# Reading a nanobody interface one mutation at a time

## The two sequences

The target is a carboxymuconolactone decarboxylase-like domain-containing protein from Actinomycetes, and the sequence used here may be a single domain of it: MTGTPPLAQQLTPARLDRDDGYRMLNLLQDNATQQATLPGLETIAPGFADWVVTALFGGTYQRPGLSLRDRQVANLAALTALGGVDPQLTGHVRTSLRAGLSREEIIEVFVHLAPYIGVPKALAGLRVAAAALAEAERP

The binder is a nanobody, a single antibody domain that usually contacts its target through three loops, CDR1, CDR2 and CDR3. The starting sequence is: QVQLQESGGGLVQAGGSLRLSCVASGRIDDDTNMVWFRQAPGKERKFVAAILNKSTYYAESVKGRFTISRDNAKNTVHLQMNSLKPEDTAVYYCHSSYPRSPKDYWGKGTQVTVSS

In silico complex, binder last:
Amino acid sequence: MTGTPPLAQQLTPARLDRDDGYRMLNLLQDNATQQATLPGLETIAPGFADWVVTALFGGTYQRPGLSLRDRQVANLAALTALGGVDPQLTGHVRTSLRAGLSREEIIEVFVHLAPYIGVPKALAGLRVAAAALAEAERP
Amino acid sequence: QVQLQESGGGLVQAGGSLRLSCVASGRIDDDTNMVWFRQAPGKERKFVAAILNKSTYYAESVKGRFTISRDNAKNTVHLQMNSLKPEDTAVYYCHSSYPRSPKDYWGKGTQVTVSS
Repeated sequence: MTGTPPLAQQLTPARLDRDDGYRMLNLLQDNATQQATLPGLETIAPGFADWVVTALFGGTYQRPGLSLRDRQVANLAALTALGGVDPQLTGHVRTSLRAGLSREEIIEVFVHLAPYIGVPKALAGLRVAAAALAEAERP
Repeated sequence: QVQLQESGGGLVQAGGSLRLSCVASGRIDDDTNMVWFRQAPGKERKFVAAILNKSTYYAESVKGRFTISRDNAKNTVHLQMNSLKPEDTAVYYCHSSYPRSPKDYWGKGTQVTVSS
């Protein structure tokens, strides 16, 4: 009985919680972005915004195994590799600043991705990031 | 309308400690998100620490040195800053928001200066 516990027993699941999801979203995303996105989505697909917020920000973000910062690095990588989701990538660049990544660190993510996802996708991501970072500099 | 007022900033030598306070004019409770941000001269505003419901979150650069806490009876959030470094020099801002609400609130900031 002296061995290391199985890996699954060392991981903490999160309860899925809608209000914790919106609390996390408010930390990571400004009100203007939320107001531009969430009401329109409810009109088109009732309940879907709540599901996304609950599953993501009230779910995976609530797990203690990765920091908010590390989760944002993973998100930037995944969205850039996916492509075709510039609004989401823009939002997650802003979210990464709020989670504590510097502008330089955010750029370095895209530079590092180039050998893994190809230069054209990395350049597309950099263009989105540059625009989002320029907007964030305004008071 | 909620108004936030930060206090406790000042000049301190490296290795020292400061305790920041943020007092809210309206009621705050466990549903209120309370966050500390900081902004160094010429730099963008950065996340420092948050208390969301019962959970706390910290920027990697301050983890282990800073502690956020909430006193709901006094409508106050604190940031205990230990082992201060010159890189911690910034204006520290208190921020509050509520789940699913379009409104958020910022304090005016308090200056923290850490000398070598």

Both chains are numbered sequentially from their first residue, so the binder's numbers do not follow an antibody numbering scheme.

## The site

The target surface considered here is mostly helical. One helical stretch supplies Arg18, Asp19, Asp20, Tyr22, Arg23, Met24, Asn26 and Leu27, with Asp30 and Asn31 just beyond. A second region adds Gln62, Ser67, Leu68 and Arg69, and a third runs from Leu97 to Arg103. Greasy side chains such as Met24 and Leu27 therefore sit among charged ones of both signs, and a binder has to satisfy both kinds.

Every structure and every outcome below is a computer prediction; nothing here has been tested in an assay. The model finds no reliable placement for the starting binder on the target, so the first comparisons have no trustworthy contacts behind them. Each variant is compared with the current lead, which at first is the starting design.

## p.Leu52Gln

In the p.Leu52Gln variant, recognition of the target is predicted to be poorer, and the starting design remains the current lead. Position 52 is in CDR2. The mutation replaces a greasy side chain with a polar one of similar length. Neither version gives a dependable pose, so no contact can account for the result. One possible reason is that glutamine gives up hydrophobic character that this loop can use.

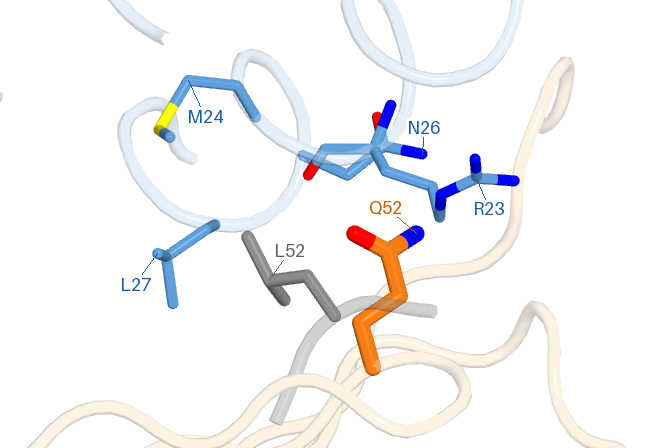
Close-up of p.Leu52Gln, with the old side chain in gray, the new one in orange, and target residues Arg23, Met24, Asn26 and Leu27 in blue. Dashes in these pictures mark polar contacts in a single prediction; the text follows the consensus of the predictions, so the two can differ.

## p.Val35Leu, p.Leu52Tyr and p.Tyr98Arg

The variant with p.Val35Leu, p.Leu52Tyr and p.Tyr98Arg shows reduced predicted binding to the target, so none of the three is kept. They fall in CDR1, CDR2 and CDR3 respectively. The first lengthens an aliphatic side chain, the second brings in an aromatic ring, and the third swaps a ring for a positive charge. Again there is no reliable pose before or after. The contacts explain nothing, and the three effects cannot be separated.

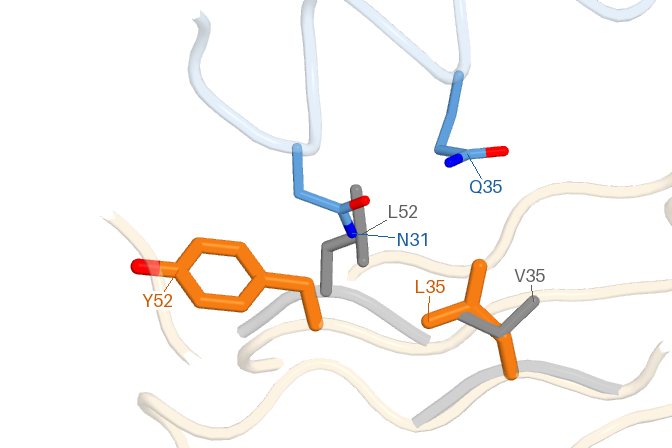
Close-up of p.Leu52Tyr and p.Val35Leu, with the old binder laid onto the new pose and target residues Asn31 and Gln35 drawn.

## p.Asp104Glu

Introduced into CDR3 of the binder, p.Asp104Glu gives a predicted affinity that is greatly improved, and Glu104 joins the current lead. The model now places the binder with confidence. Glu104 forms a salt bridge with the target's Arg98 and rests against the target's Asp30, even though those two acids carry the same charge. Aspartate and glutamate differ only in length, so the likely benefit is the extra reach. This remains an inference, because Asp104 has no reliable pose for comparison.

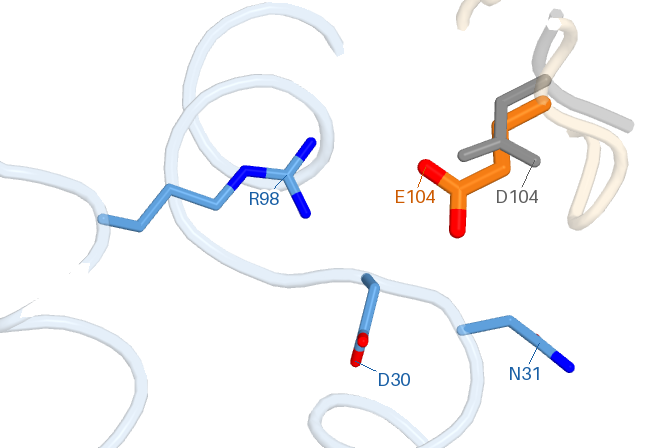
Close-up of p.Asp104Glu, with target residues Asp30, Asn31 and Arg98 drawn.

## p.Arg100Trp

In the p.Arg100Trp variant, recognition of the target is predicted to be much poorer, and Arg100 stays. In the current lead, this CDR3 arginine lies against the target's Tyr22 but also sits near the target's Arg18, where like charges should repel. Removing the positive charge might therefore look attractive. With tryptophan, however, the reliable pose disappears. The bulk of the new side chain may be more than this spot can take, though no dependable contacts remain to show it.

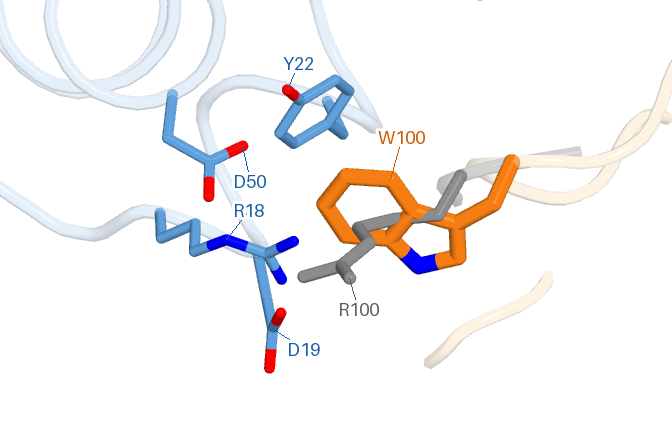
Close-up of p.Arg100Trp, with target residues Arg18, Asp19, Tyr22 and Asp50 drawn.

## p.Asn33Asp

The p.Asn33Asp variant shows essentially unchanged predicted binding to the target, so the current lead keeps Asn33. This CDR1 residue lies against the target's Arg23 and its side chain hydrogen-bonds to that residue's backbone. Aspartate keeps the packing and exchanges the hydrogen bond for a salt bridge with Arg23.

Elsewhere, the binder's Phe47 gains a backbone-to-backbone hydrogen bond with the target's Arg98, and Pro99 settles against Asp19. Against that, Tyr57 leaves Leu68 and Glu104 moves away from Asp30. The new charge pair may simply be offset by these other shifts.

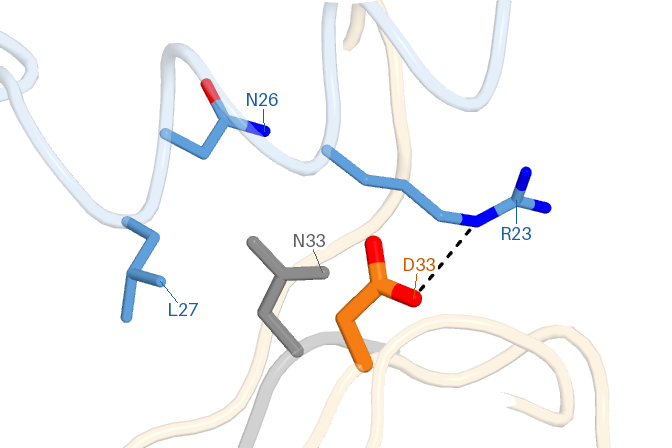
Close-up of p.Asn33Asp, with target residues Arg23, Asn26 and Leu27 drawn.

## p.Asp30Glu, p.Asp31Asn and p.Ser55Lys

Introduced together into the binder, p.Asp30Glu, p.Asp31Asn and p.Ser55Lys give a predicted affinity that is improved, and all three join the current lead alongside Glu104.

In CDR1, residue 30 makes only marginal contact with the target's Arg23 both before and after. Next to it, Asp31 has a salt bridge with Arg23, which Asn31 replaces with a hydrogen bond. In CDR2, Ser55 has no lasting partner, whereas Lys55 hydrogen-bonds to the target's Gln62. That long polar side chain may help by reaching a partner serine cannot, but the three mutations arrive together and share the credit.

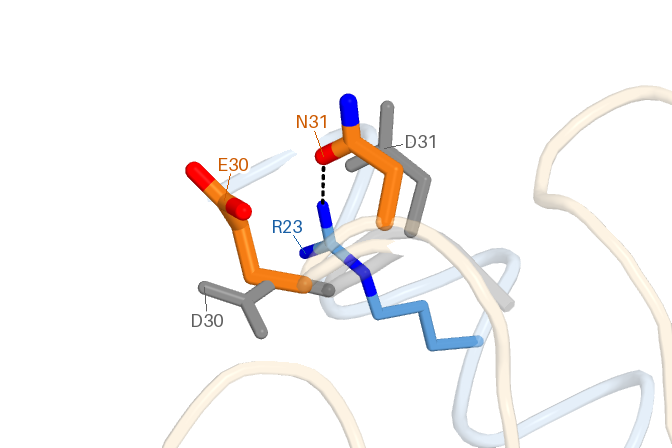
Close-up of p.Asp31Asn and p.Asp30Glu, with target residue Arg23 drawn.

## p.Asn33Asp again, in the new lead

In the p.Asn33Asp variant of this new lead, recognition of the target is predicted to be better, and Asp33 is now carried forward. The local exchange is the same as before: a hydrogen bond to the backbone of the target's Arg23 gives way to a salt bridge with Arg23.

The surroundings differ, however. Earlier, Asp31 was already paired with Arg23; now residue 31 is a neutral asparagine. A plausible reading is that a second acid adds little beside the first, but counts when it is the only one there. Other contacts change too, including a new hydrogen bond from the binder's Asn53 to the target's Asp20.

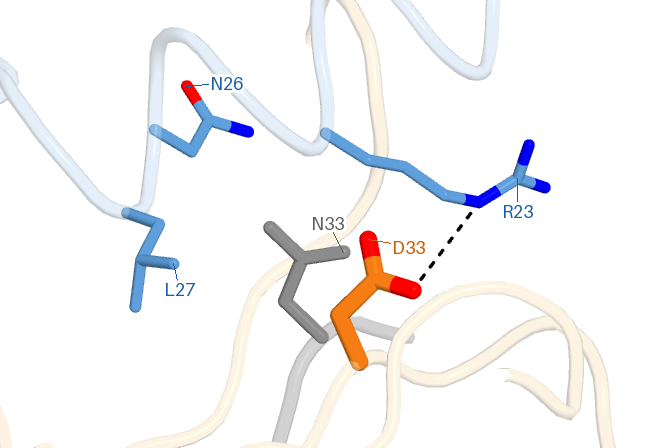
Close-up of p.Asn33Asp in the later background, with target residues Arg23, Asn26 and Leu27 drawn.

## p.Asp33Met, p.Tyr57Asn and p.Tyr98His

The variant with p.Asp33Met, p.Tyr57Asn and p.Tyr98His shows strongly reduced predicted binding to the target, and the current lead is unchanged. It loses its reliable pose altogether.

In the lead, Asp33 pairs with the target's Arg23. Tyr57, in CDR2, lies against Met24 and hydrogen-bonds to Gln62, and the backbone of Tyr98, in CDR3, hydrogen-bonds to Asn26. Methionine has no charge to offer Arg23, which may contribute, but this variant cannot say which mutation does the damage.

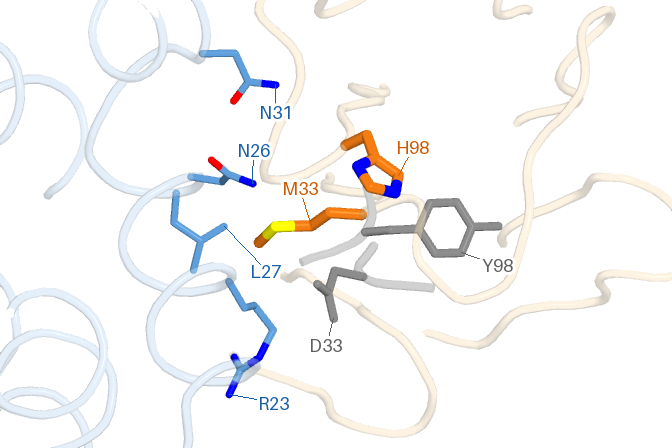
Close-up of p.Asp33Met and p.Tyr98His, with target residues Arg23, Asn26, Leu27 and Asn31 drawn.

## p.Asp33Gln

Introduced alone into the binder, p.Asp33Gln gives a predicted affinity that is badly compromised, so Asp33 stays. Gln33 is hardly short of contacts. It touches the target's Arg23 and Asn26, and its side chain hydrogen-bonds to Asn26 and to the backbone of Arg23.

What it lacks is a negative charge, and the salt bridge with Arg23 is gone. That is the likeliest cause. Farther away, the binder's Glu44, Lys46 and Phe47 also lose contacts, with Leu97, the backbone of Leu101 and Leu68 respectively.

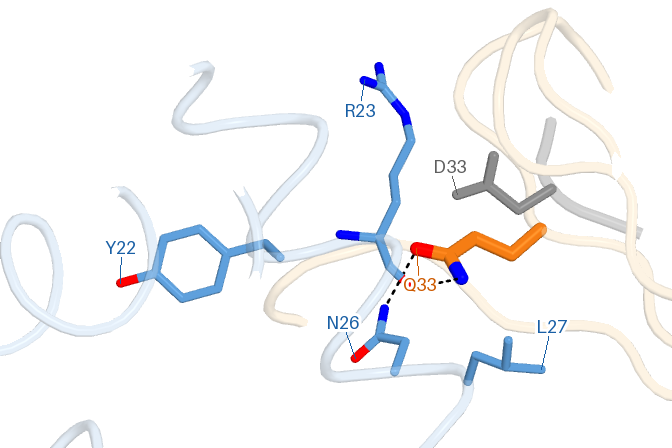
Close-up of p.Asp33Gln, with target residues Tyr22, Arg23, Asn26 and Leu27 drawn.

## p.Ser97Thr, p.Tyr98Leu and p.Arg100His

In the variant with p.Ser97Thr, p.Tyr98Leu and p.Arg100His, recognition of the target is predicted to be about as good as before, and the current lead stands.

All three mutations are in CDR3. Thr97 sits more firmly against the target's Asn26 than Ser97 does. Leu98 keeps the backbone hydrogen bond to Asn26, which does not depend on the side chain. His100 hydrogen-bonds to Arg18 and Asp19, where Arg100 had sat uncomfortably close to Arg18. Losses elsewhere, such as Pro99 leaving Asp19, may balance these gains.

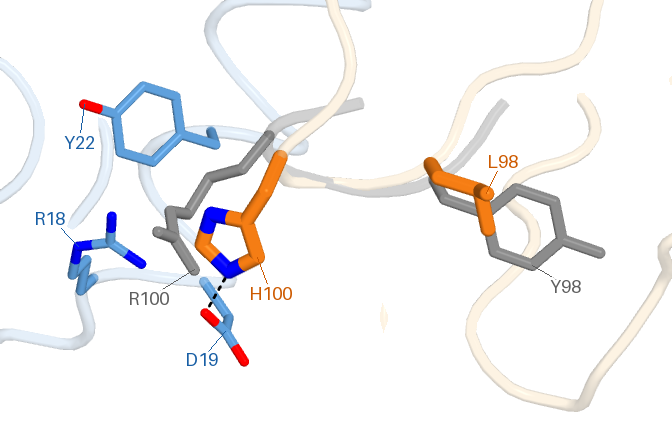
Close-up of p.Arg100His and p.Tyr98Leu, with target residues Arg18, Asp19 and Tyr22 drawn.

## p.Glu30Asp

The p.Glu30Asp variant shows virtually unchanged predicted binding to the target, and Glu30 is retained. This mutation undoes one of the three that arrived together in CDR1 and CDR2. Neither acid has a steady partner on the target, which fits the flat result. In this background, then, the extra length of Glu30 seems to matter little.

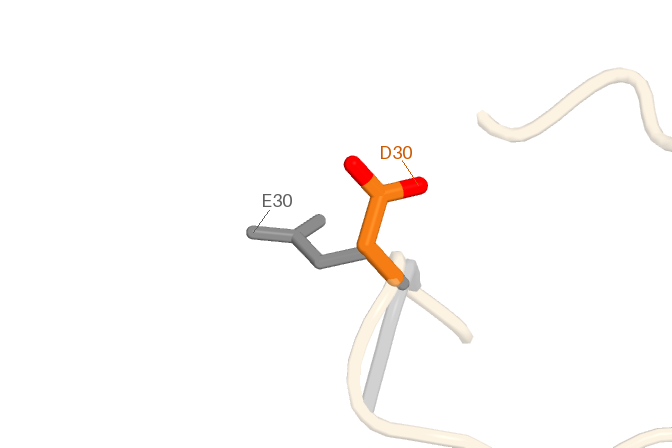
Close-up of p.Glu30Asp, where no target residue is close enough to be drawn.

## p.Tyr98His

Introduced alone into the binder, p.Tyr98His gives a predicted affinity that is improved, and His98 joins the current lead. The direct contact does not explain why: the backbone of residue 98 hydrogen-bonds to the target's Asn26 before and after.

The recorded changes lie around it. The binder's Asn31 regains a hydrogen bond to Arg23, Ser97 settles against Asn26, and Arg100 is no longer crowded against the like-charged Arg18. The benefit may therefore be indirect.

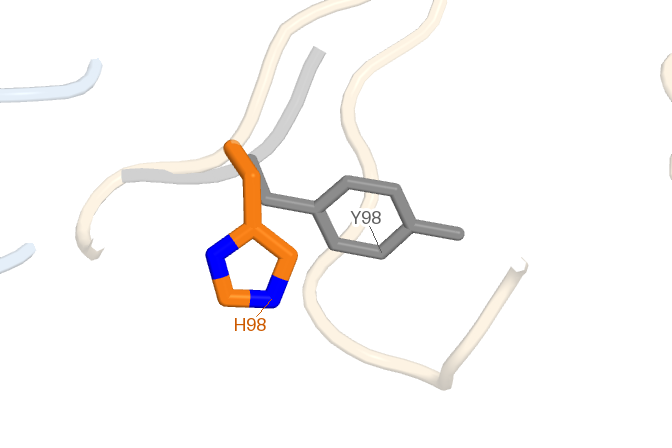
Close-up of p.Tyr98His, where no target residue is close enough to be drawn.

## p.Arg100Tyr

In the p.Arg100Tyr variant, recognition of the target is predicted to be more or less intact, so Arg100 remains. In the current lead, this arginine forms a salt bridge with the target's Asp19. Tyrosine gives up the charge but hydrogen-bonds to Arg18 and Asp19 and lies against both, as well as against Tyr22. A polar aromatic side chain probably makes up here for the lost charge pair. Contacts elsewhere are both gained and lost.

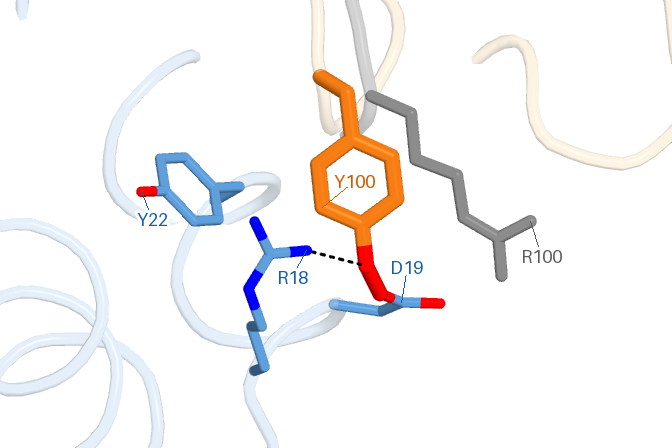
Close-up of p.Arg100Tyr, with target residues Arg18, Asp19 and Tyr22 drawn.

## p.Val35Arg, p.Leu52Tyr and p.Ser97Asp

The variant with p.Val35Arg, p.Leu52Tyr and p.Ser97Asp shows much reduced predicted binding to the target, and the current lead is kept. No reliable pose survives.

In the lead, Val35 lies against the target's Leu27, Leu52 covers Arg23, Met24 and Leu27, and Ser97 touches Asn26. Placing a charged arginine where valine meets a leucine is a likely problem, but the other two mutations may be equally to blame.

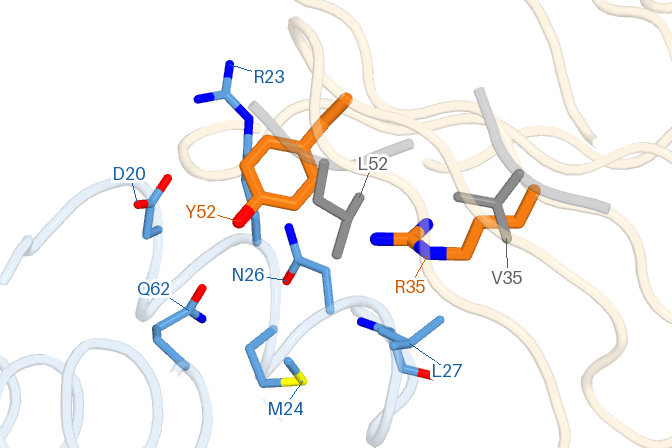
Close-up of p.Leu52Tyr and p.Val35Arg, with target residues Asp20, Arg23, Met24, Asn26, Leu27 and Gln62 drawn.

## p.Asn31Gln

Introduced into CDR1 of the binder, p.Asn31Gln gives a predicted affinity that is broadly conserved, and Asn31 stays in the current lead. Asparagine hydrogen-bonds to the target's Arg23; the longer glutamine hydrogen-bonds to Asp19 instead. Both are neutral and polar, so one hydrogen bond plausibly stands in for the other. The binder's Arg100 does end up near the like-charged Arg18 again.

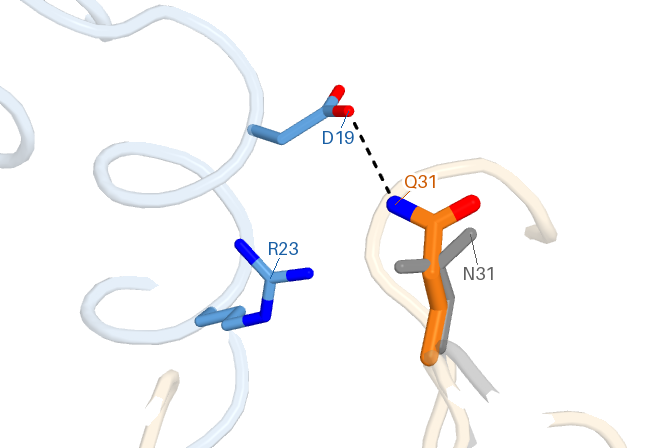
Close-up of p.Asn31Gln, with target residues Asp19 and Arg23 drawn.

## p.Asp33Thr

In the p.Asp33Thr variant, recognition of the target is predicted to be far poorer, and Asp33 is kept. Threonine is short and uncharged. It scarcely reaches the target's Arg23, and the salt bridge is lost, which probably matters most. The binder's Asn53 and Glu60 also lose their contacts with Asp20 and Arg69.

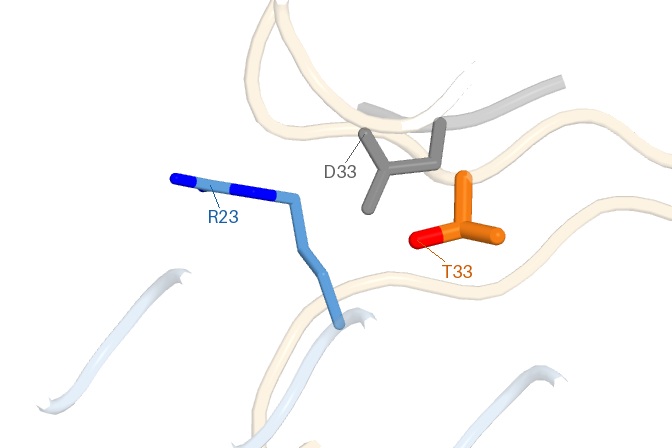
Close-up of p.Asp33Thr, with target residue Arg23 drawn.

## p.Asp33Met, p.Leu52Phe and p.Pro99Tyr

The variant with p.Asp33Met, p.Leu52Phe and p.Pro99Tyr shows severely reduced predicted binding to the target, and the current lead is unchanged. The reliable pose is lost.

Each mutation alters a residue with a role in the lead: Asp33 pairs with the target's Arg23, Leu52 covers Arg23, Met24 and Leu27, and Pro99 rests on Asp19 and Arg23. Losing the negative charge at 33 is a likely contributor, but the shares cannot be divided.

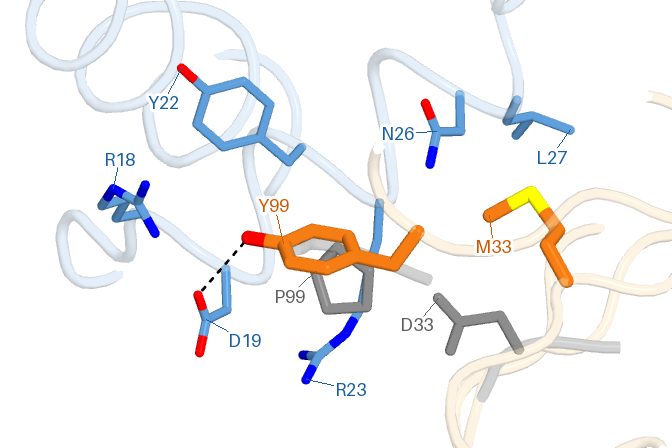
Close-up of p.Pro99Tyr and p.Asp33Met, with target residues Arg18, Asp19, Tyr22, Arg23, Asn26 and Leu27 drawn.

## p.Asp33Asn, p.Arg100Gly and p.Glu104Gly

Introduced together into the binder, p.Asp33Asn, p.Arg100Gly and p.Glu104Gly give a predicted affinity that is heavily compromised, so none is adopted. Once more, no dependable pose remains.

The mutations remove three charges that the lead pairs with the target: Asp33 with Arg23, Arg100 with Asp19, and Glu104 with Arg98. Glycine offers no side chain to replace any of these contacts. Losing several charge pairs at once is a reasonable explanation, without assigning the blame to any one.

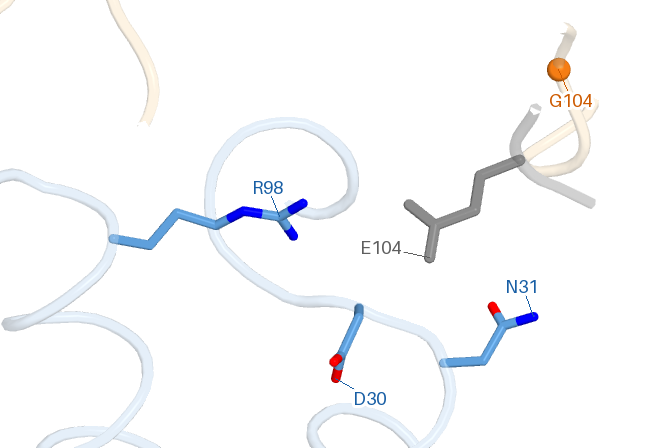
Close-up of p.Glu104Gly, with target residues Asp30, Asn31 and Arg98 drawn.

## The best design

The overall best is the lead carrying p.Asp30Glu, p.Asp31Asn, p.Asn33Asp, p.Ser55Lys, p.Tyr98His and p.Asp104Glu. It is predicted to bind far better than the starting design, in a confidently modelled pose. Its sequence is: QVQLQESGGGLVQAGGSLRLSCVASGRIDENTDMVWFRQAPGKERKFVAAILNKKTYYAESVKGRFTISRDNAKNTVHLQMNSLKPEDTAVYYCHSSHPRSPKEYWGKGTQVTVSS

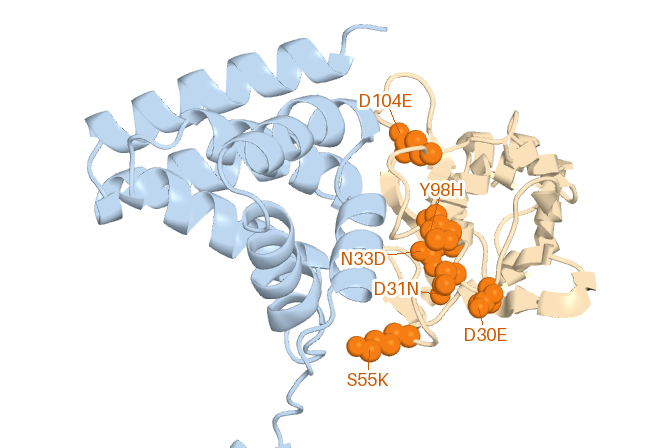
The whole complex, with the target in pale blue, the binder in pale orange, and the side chains that differ from the start shown as orange spheres.

## What this target wants from a binder

The predictions favor a binder that matches charges around a greasy center. Position 33 gives the clearest lesson: it wants aspartate, facing the target's Arg23. Glutamine and threonine each fail there on their own, and the value of aspartate appears to depend on its neighbors. Position 104 wants glutamate, whose salt bridge with Arg98 accompanies the largest predicted gain; the shorter aspartate does much less well.

Position 100 is more forgiving. Arginine and tyrosine perform about equally near Asp19, and histidine is tolerated alongside other changes, but tryptophan is best avoided. Position 31 accepts either asparagine or glutamine, and position 30 is indifferent to the length of its acid. Histidine is favored at 98, for reasons the contacts leave open. Lysine at 55 reaches Gln62, though its benefit was never isolated.

In the center, Val35 and Leu52 cover Leu27, and Leu52 also covers Met24. Keeping both small-to-medium and greasy is the cautious choice: glutamine at 52 is unfavorable even in the unplaced starting design, while the larger or charged replacements at these positions were seen only in combinations that did poorly. Above all, the predictions advise against stripping charge from position 33, and against changing several contact residues at once when the aim is to learn which one matters.